Interviewer: The target is an AA1-like domain-containing protein from leotiomyceta.

Its sequence is: MKFLAAAAATSTLFTSALAAPGACRNNYSPPPPNDTDGSVFQIKDFSVRKLNGKDISNVSFRILATNGGTLDFQCIPYNPATDAATTNFVPGQVYFCGKDSSLSFSYTPKHDDQKQNELWLWQTITQEQVYAGHVDFDDPICRAGGAGRDDLICDVPQIVDLFVTVEKAS

The starting minibinder is: MSEELYKEVKEKAKKALREFKEEYGEDSEKARTEVRTVIHILMRKYGISNGDASKIVKEAWNEV

Predicted complex (target, then binder):
């Protein structure tokens, strides 16, 4: 059973051990970034849906604050015309993460000129203060999605850590 | 979109992109990032769609 606590360390792949040894204590030590350094966000549960097995239908991920913050926000390619996530995702297009979200993103899968998948994040503090940054990562792992013969769900494995440092862009 | 709003948005875009080109030229990597950032700013400031903002920013880029 306690190996359960230690084996829960294996389970802590979901919760923390990889993110923060002694996690809660360490989060109080680092000073927060100043205005010129911006913020560091962690990206979790990055998922791409391809209903036809080829074209991206949807992208979804969580954005977590680091360094002691409590932000844990689901980001979707918000379409204000439908008040919901788009089902016709356009690579490279800028999307708000949600209704009234201060966060926006773009995602470009790798291609001839770009050797890794690229996720950009924008954080709007004010109309005059926008922070931006990106992370590059290898292809997500795909599995059958079940909504049809060709449907794929492609996920970044939980063992892969994705961080985006945003810096003042405007 | 009204003609008045269109002109205002486009002038804001041109100002930002002109300042960018003066500092960094037309470097393709930094230009792509700047165009997306300007699109984001305009969508937020003026409440316009990505489609409208993208079209205006691409026009502005070619005019500065």
């Amino acid at each position: 059973m306690k190996f359960l606590a230690a084996a829960a360390a294996t389970s802590t792949l979901f919760t923390s051990a990889l993110a923060a040894p002694g996690a809660c204590r360490n989060n109080y030590s680092p000073p927060p970034p100043n205005d010129t350094d911006g913020s560091v966000f962690q990206i979790k549960d990055f998922s791409v849906r391809k209903l036809n097995g080829k074209d991206i239908s949807n992208v979804s991920f969580r954005i977590l604050a680091t360094n002691g913050g409590t932000l844990d926000f689901q980001c979707i390619p918000y379409n204000p015309a439908t008040d919901a996530a788009t089902t016709n995702f356009v690579p490279g297009q800028v999307y708000f993460c949600g209704k009234d979200s201060s966060l926006s993103f773009s995602y470009t899968p790798k291609h001839d000129d770009q050797k890794q998948n690229e996720l950009w994040l924008w954080q709007t503090i004010t109309q005059e203060q926008v922070y931006a940054g990106h992370v590059d990562f290898d292809d997500p792992i795909c599995r059958a999605g079940g909504a049809g013969r060709d449907d794929l769900i492609c996920d970044v494995p939980q063992i892969v850590d994705l961080f985006v440092t945003v810096e003042k862009a405007s | 979109m009204s003609e008045e709003l269109y002109k205002e948005v486009k002038e804001k875009a041109k100002k930002a992109l002109r300042e960018f080109k003066e500092e960094y030229g037309e470097d393709s990597e930094k230009a792509r990032t700047e165009v997306r950032t300007v699109i984001h700013i305009l969508m937020r400031k003026y409440g316009i769609s990505n489609g409208d903002a993208s079209k205006i920013v691409k026009e502005a880029w070619n005019e500065v």

Designer: Every structure and change in binding here comes from a computer's assessment of predicted interfaces, not from measurement.

Interviewer: What do T33A and N50Y do, on the binder's second and third helices?

Designer: They are predicted to improve binding, and this mutant becomes the working design. The start has no reliable placement on the target, but now A33 rests against target W120, and Y50 against the target's loop residues Q93 and V94. Tyrosine's ring offers more packing surface than asparagine, though either substitution could be responsible.

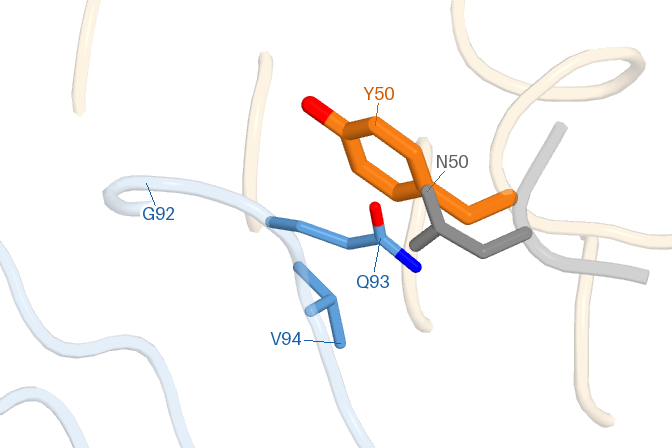
N50Y beside target G92, Q93 and V94, with the old side chain gray, the new one orange and target residues blue. Only one of the repeated predictions is pictured each time, with dashes for its possible hydrogen bonds; the text goes by what most predictions agree on, which may be fewer bonds.

Interviewer: What about R36E with T37W, both on helix 2?

Designer: That mutant is predicted to bind far worse. R36 pairs with target E118, T37 hydrogen-bonds to target W122, and both lie against that tryptophan. The mutant has no dependable placement, perhaps because glutamate repels target E118 and tryptophan overfills threonine's space.

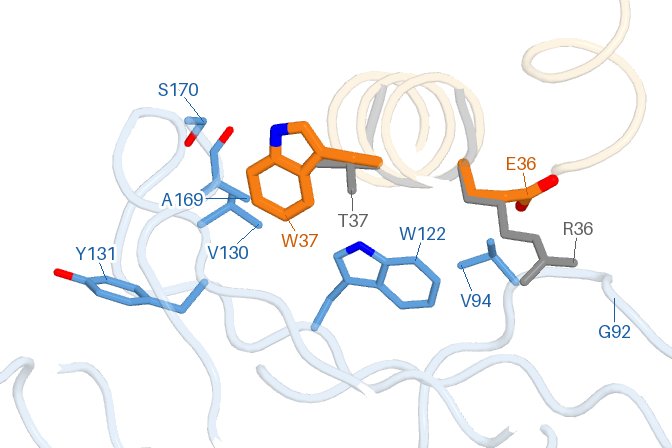
T37W and R36E laid onto the earlier design's pose, near target V94, W122, V130 and A169.

Interviewer: And R44V, further along helix 2, with Y50S?

Designer: It underperforms badly in silico. R44 lies against target F96, S102 and T124, and hydrogen-bonds to S104, T124 and the backbone of S101. Valine's side chain cannot make such bonds, and serine lacks the ring of Y50. Either loss might explain why the binder's position becomes uncertain.

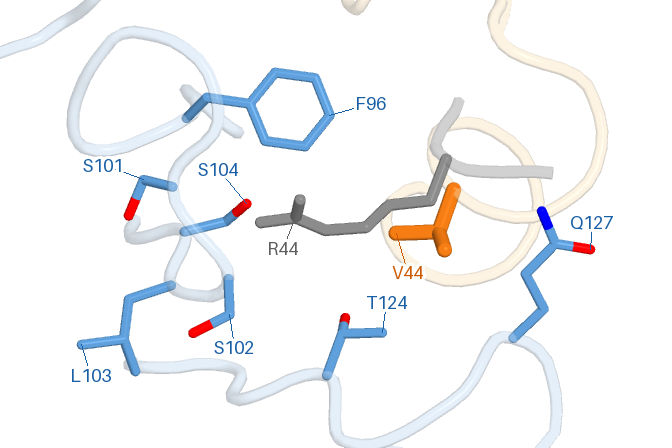
R44V among target F96, S101, S102, S104 and T124.

Interviewer: Suppose R44V comes with Y50V instead?

Designer: Predicted binding is again far worse, with no clear binding arrangement. A small hydrophobic group in place of the ring beside target Q93 and V94 seems insufficient, at least with the arginine gone.

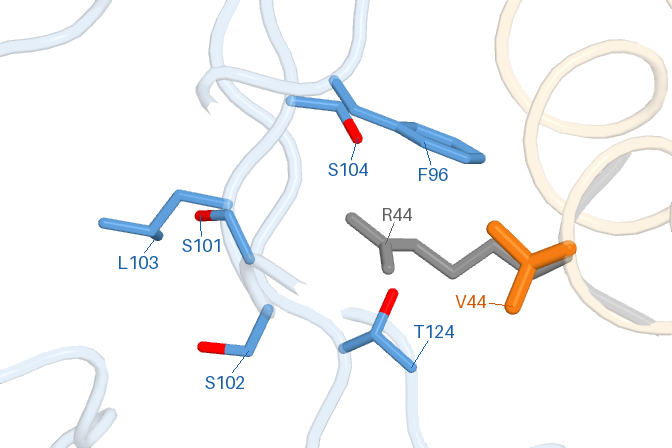
R44V superimposed on the earlier design's pose, beside target F96, S104 and T124.

Interviewer: How does R36K fare with I41Q, also on helix 2?

Designer: The pair is predicted to impair binding. K36 keeps the salt bridge to target E118 and the contact with W122, while Q41, like isoleucine, meets target V130. Binder H40 also reaches V130, and binder K12 gains a salt bridge to target E128. These contacts do not explain the decline.

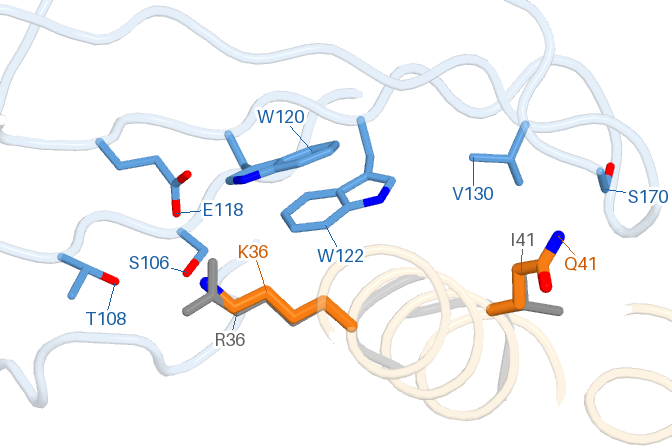
R36K and I41Q with target E118, W120, W122 and V130.

Interviewer: What happens with K45Q, late in helix 2, and Y50T?

Designer: This mutant is expected to bind much worse. K45 only grazes target Q127 and E128, whereas Y50 sits against target Q93 and V94. Losing the ring is therefore a plausible cause, but the mutant cannot be placed reliably, and the two effects are not separated.

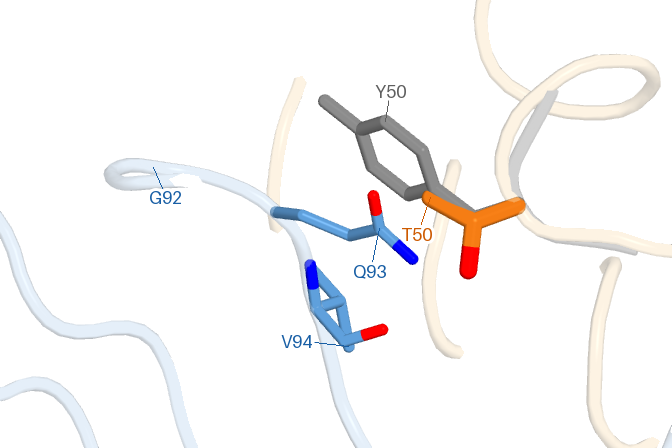
Y50T laid onto the earlier design's pose, beside target G92, Q93 and V94.

Interviewer: And D27L, in a binder loop, with H40L on helix 2?

Designer: It outperforms the working design in silico, so both substitutions carry forward. Position 27 has no lasting target contact either way. H40 touches target W122 and hydrogen-bonds to S104 and T124; leucine gives up those bonds and nestles among target V94, F96, S104 and W122. That largely hydrophobic patch may suit it better, though D27L could contribute. Elsewhere, binder K12 pairs with target E128, and binder R36 gains contact with target V94 and a hydrogen bond to S106, while binder M43 leaves V94.

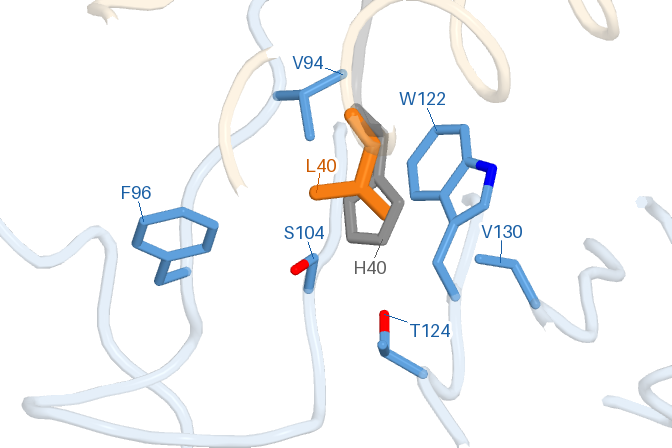
H40L among target V94, F96, S104, W122 and T124.

Interviewer: What of F20L, on helix 1, with T37I?

Designer: They are predicted to impair binding severely. F20 only brushes target A169, while T37 hydrogen-bonds to target W122 and fits against W122, V130 and A169. Isoleucine is larger and has no hydroxyl, which may be why no convincing complex emerges.

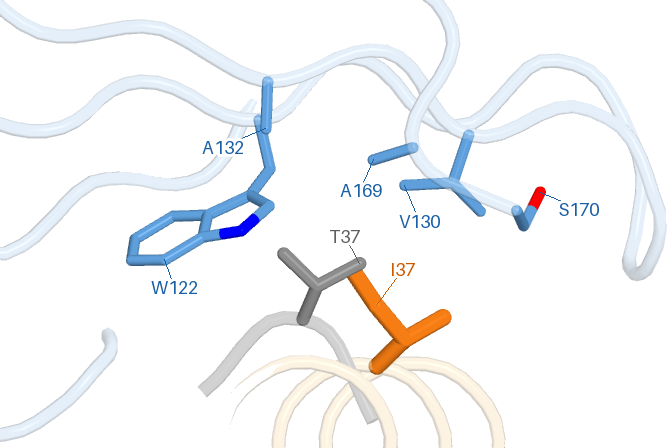
T37I near target W122, V130 and A169.

Interviewer: How about K12T, also on helix 1, with L40F?

Designer: Modelled binding is far worse, and the binder's placement is unresolved. Threonine removes the charge that pairs with target E128. Phenylalanine remains hydrophobic, but its rigid ring may not fit where leucine sits beside target F96 and W122.

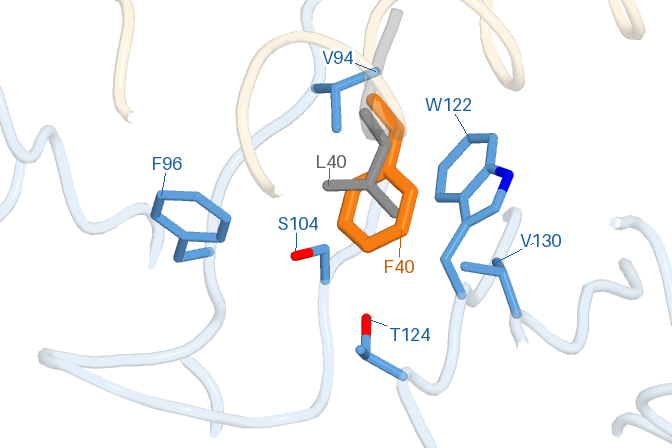
L40F with target V94, F96, S104 and W122.

Interviewer: What do I41S and K45I do together?

Designer: They underperform by a wide margin in silico. I41 rests on target V130, whereas serine only skims V130 and Q127. K45 forms a salt bridge with target E128 in this working design, and isoleucine exchanges it for contact with target Q127. Losing hydrophobic cover and a charge pair together probably accounts for the drop.

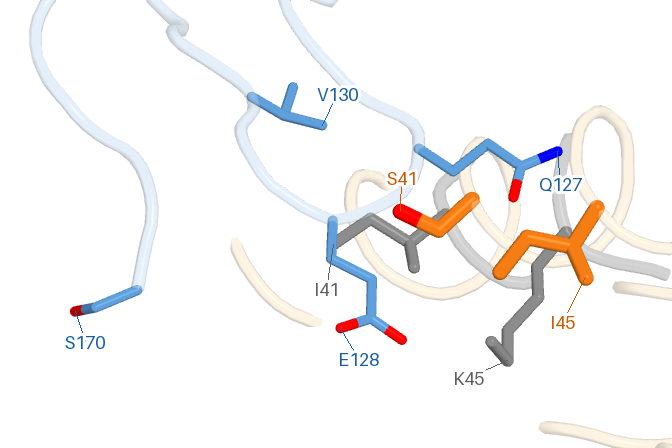
I41S and K45I near target Q127, E128 and V130.

Interviewer: And I41E with Y50H?

Designer: The prediction is much worse binding, without a trustworthy structure for the complex. Glutamate would put a negative charge against hydrophobic target V130 and near acidic E128. Histidine offers target Q93 and V94 a smaller, more polar ring. Both could be costly.

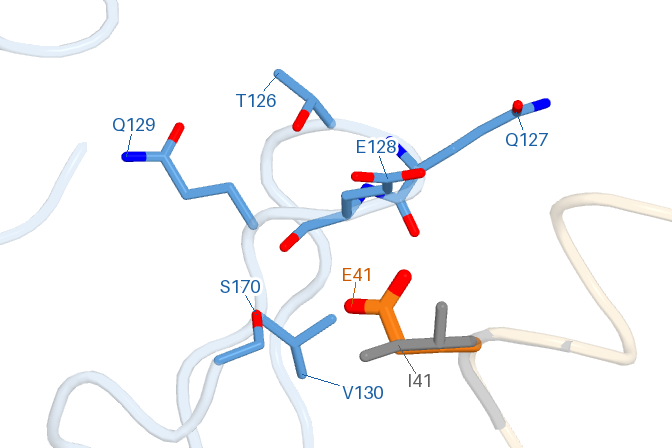
I41E superimposed on the earlier design's pose, near target Q127, E128 and V130.

Interviewer: What follows from R36Y and L40S?

Designer: A large predicted impairment of binding. R36 stretches across target V94, W120 and W122 and hydrogen-bonds to S106, a combination that stiffer tyrosine may not manage. Serine would leave much of leucine's hydrophobic site empty. The mutant's own contacts are too uncertain to read.

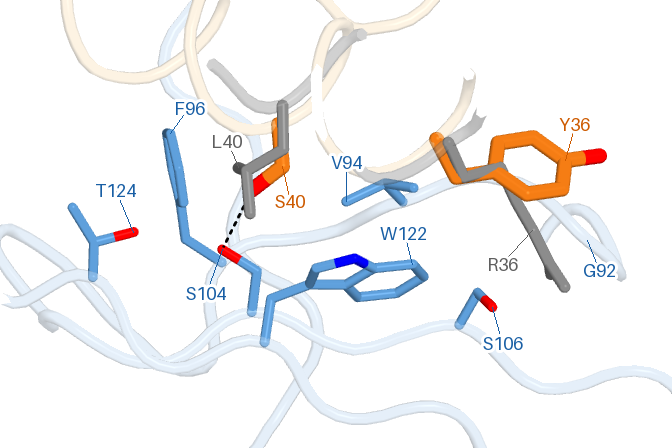
R36Y and L40S with target V94, F96, S106 and W122.

Interviewer: How does R44L do with Y50F?

Designer: It underperforms in silico. F50 preserves the contacts with target Q93 and V94, and L44 still meets target F96 and T124, but arginine's hydrogen bonds disappear. Binder K12 also loses its bridge to target E128, and binder T37 its contact with target V130. The decline is smaller than in the R44V mutants, suggesting that a retained ring, leucine's longer reach or both offer some protection.

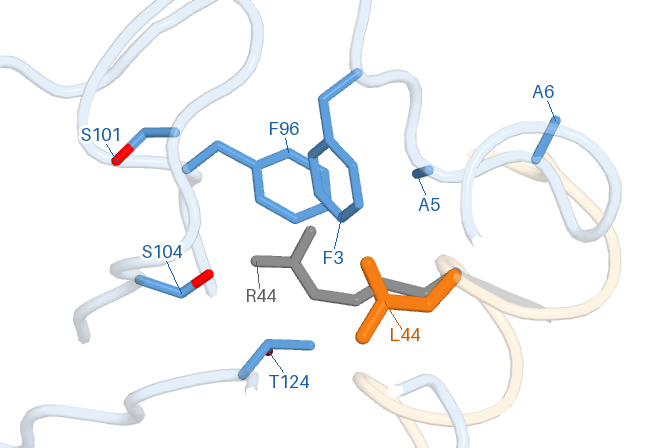
R44L near target F96, S101, S104 and T124.

Interviewer: And R44A with Y50V?

Designer: That combination is predicted to bind far worse, and it finds no definite position on the target. Alanine removes arginine's reach toward target F96 and its hydrogen-bonding group, while valine removes the ring at 50, so two anchors are probably weakened at once.

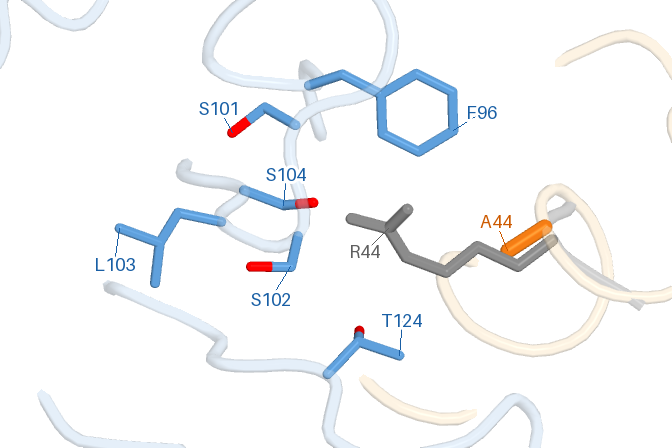
R44A laid onto the earlier design's pose, beside target F96, S102, S104 and T124.

Interviewer: What about A33G and T37A?

Designer: The mutant strongly underperforms in silico. G33 trades alanine's contact with target W120 for a backbone hydrogen bond to W122. A37 keeps target V130 but loses A169 and W122, including threonine's hydrogen bond. Binder R36 leaves target W120, and binder R44 loses its contact with target S102 and bond to S104. Binder E34 reaches target A169 and binder R32 pairs with target E118, but binder E29 brings a like charge near E118. The smaller side chains may let the helix settle less favorably.

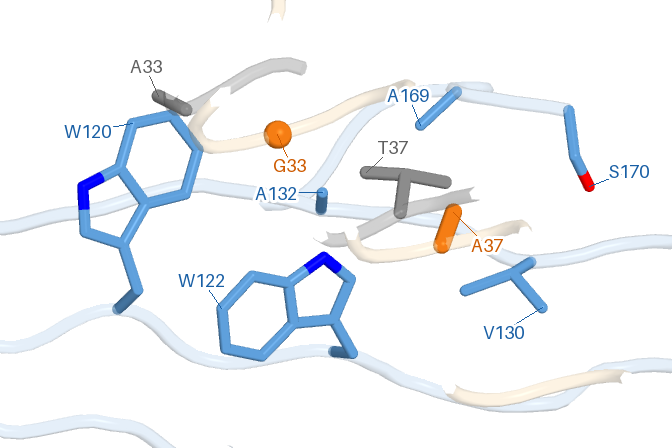
T37A and A33G with target W120, W122, V130 and A169.

Interviewer: How do I41Y and R44T fare?

Designer: Computed binding is much worse, with no credible placement. Threonine is probably too short to reproduce arginine's bonds to target S101, S104 and T124, and tyrosine may crowd the spot where isoleucine meets target V130.

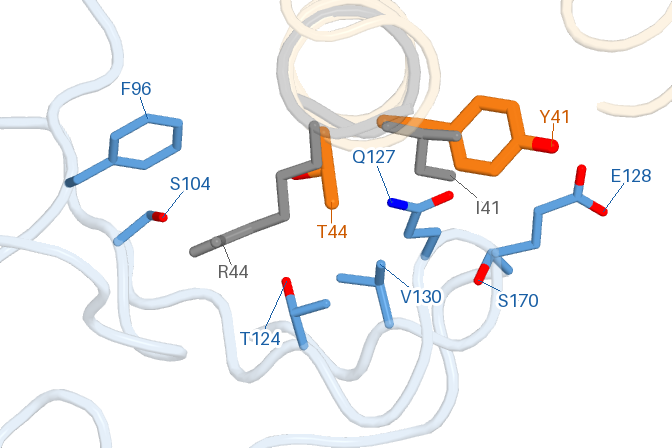
R44T and I41Y superimposed on the earlier design's pose, near target F96, S104, T124 and V130.

Interviewer: And L40T with Y50M?

Designer: They are predicted to impair binding greatly, leaving the interface undefined. Threonine brings less hydrophobic surface to target F96 and W122, and flexible methionine may be a poor substitute for a flat ring against target Q93 and V94.

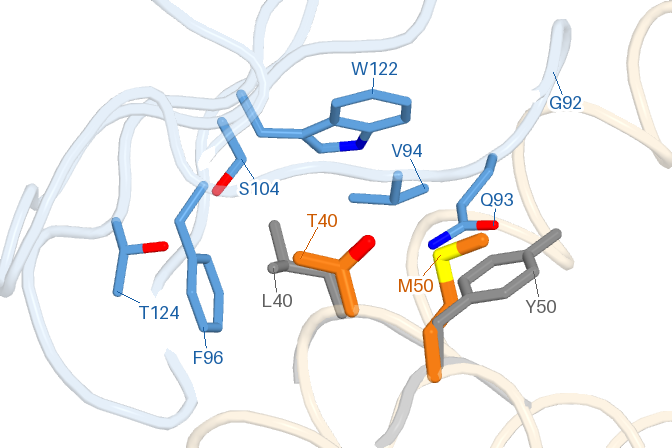
L40T and Y50M laid onto the earlier design's pose, with target Q93, V94, F96 and W122.

Interviewer: What happens with A16L, on helix 1, and A33T?

Designer: This mutant is predicted to bind better and becomes the working design. L16 lightly touches target E128, where alanine has no steady contact, while restoring T33 gives up the contact with target W120. Binder I41 gains contact with target E128, and binder K45 swaps its bridge to E128 for contact with target Q127. These shifts do not clearly explain the gain, but they suggest that A33 is dispensable.

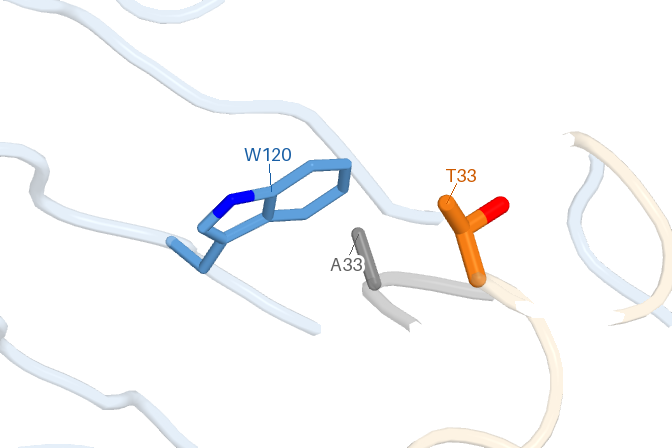
A33T beside target W120.

Interviewer: Which design comes out best overall?

Designer: That one, which is predicted to bind far better than the start, with a confidently modelled interface. It carries A16L, D27L, H40L and N50Y.

Its sequence is: MSEELYKEVKEKAKKLLREFKEEYGELSEKARTEVRTVILILMRKYGISYGDASKIVKEAWNEV

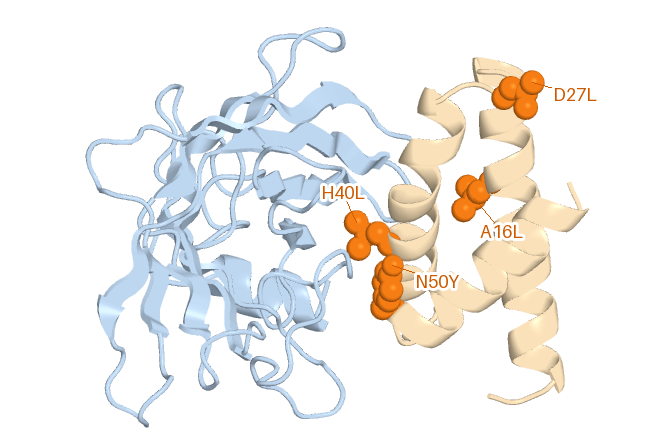
The whole final complex, with the target pale blue, the binder pale orange and side chains that differ from the start as orange spheres.

Interviewer: So what does this target want from a binder?

Designer: The substitutions come in pairs, so preferences at single positions are inferences. The predictions favor a helix laid across the target's strands, with leucine at binder position 40 against target V94, F96 and W122, and isoleucine at 41 against target V130. Around them, they favor side chains that both pack and hydrogen-bond: R36 to target S106, compact T37 to target W122, and long R44 to target S104, T124 and the S101 and S102 backbone. At the edges, they favor an aromatic ring like tyrosine's at 50 against target Q93 and V94, and perhaps lysine at 12 opposite target E128.

They disfavor acidic residues at binder positions 36 and 41, extra bulk at 37, 40 and 41, small polar residues at 40 and 41, and shortening R44 or removing the ring at 50.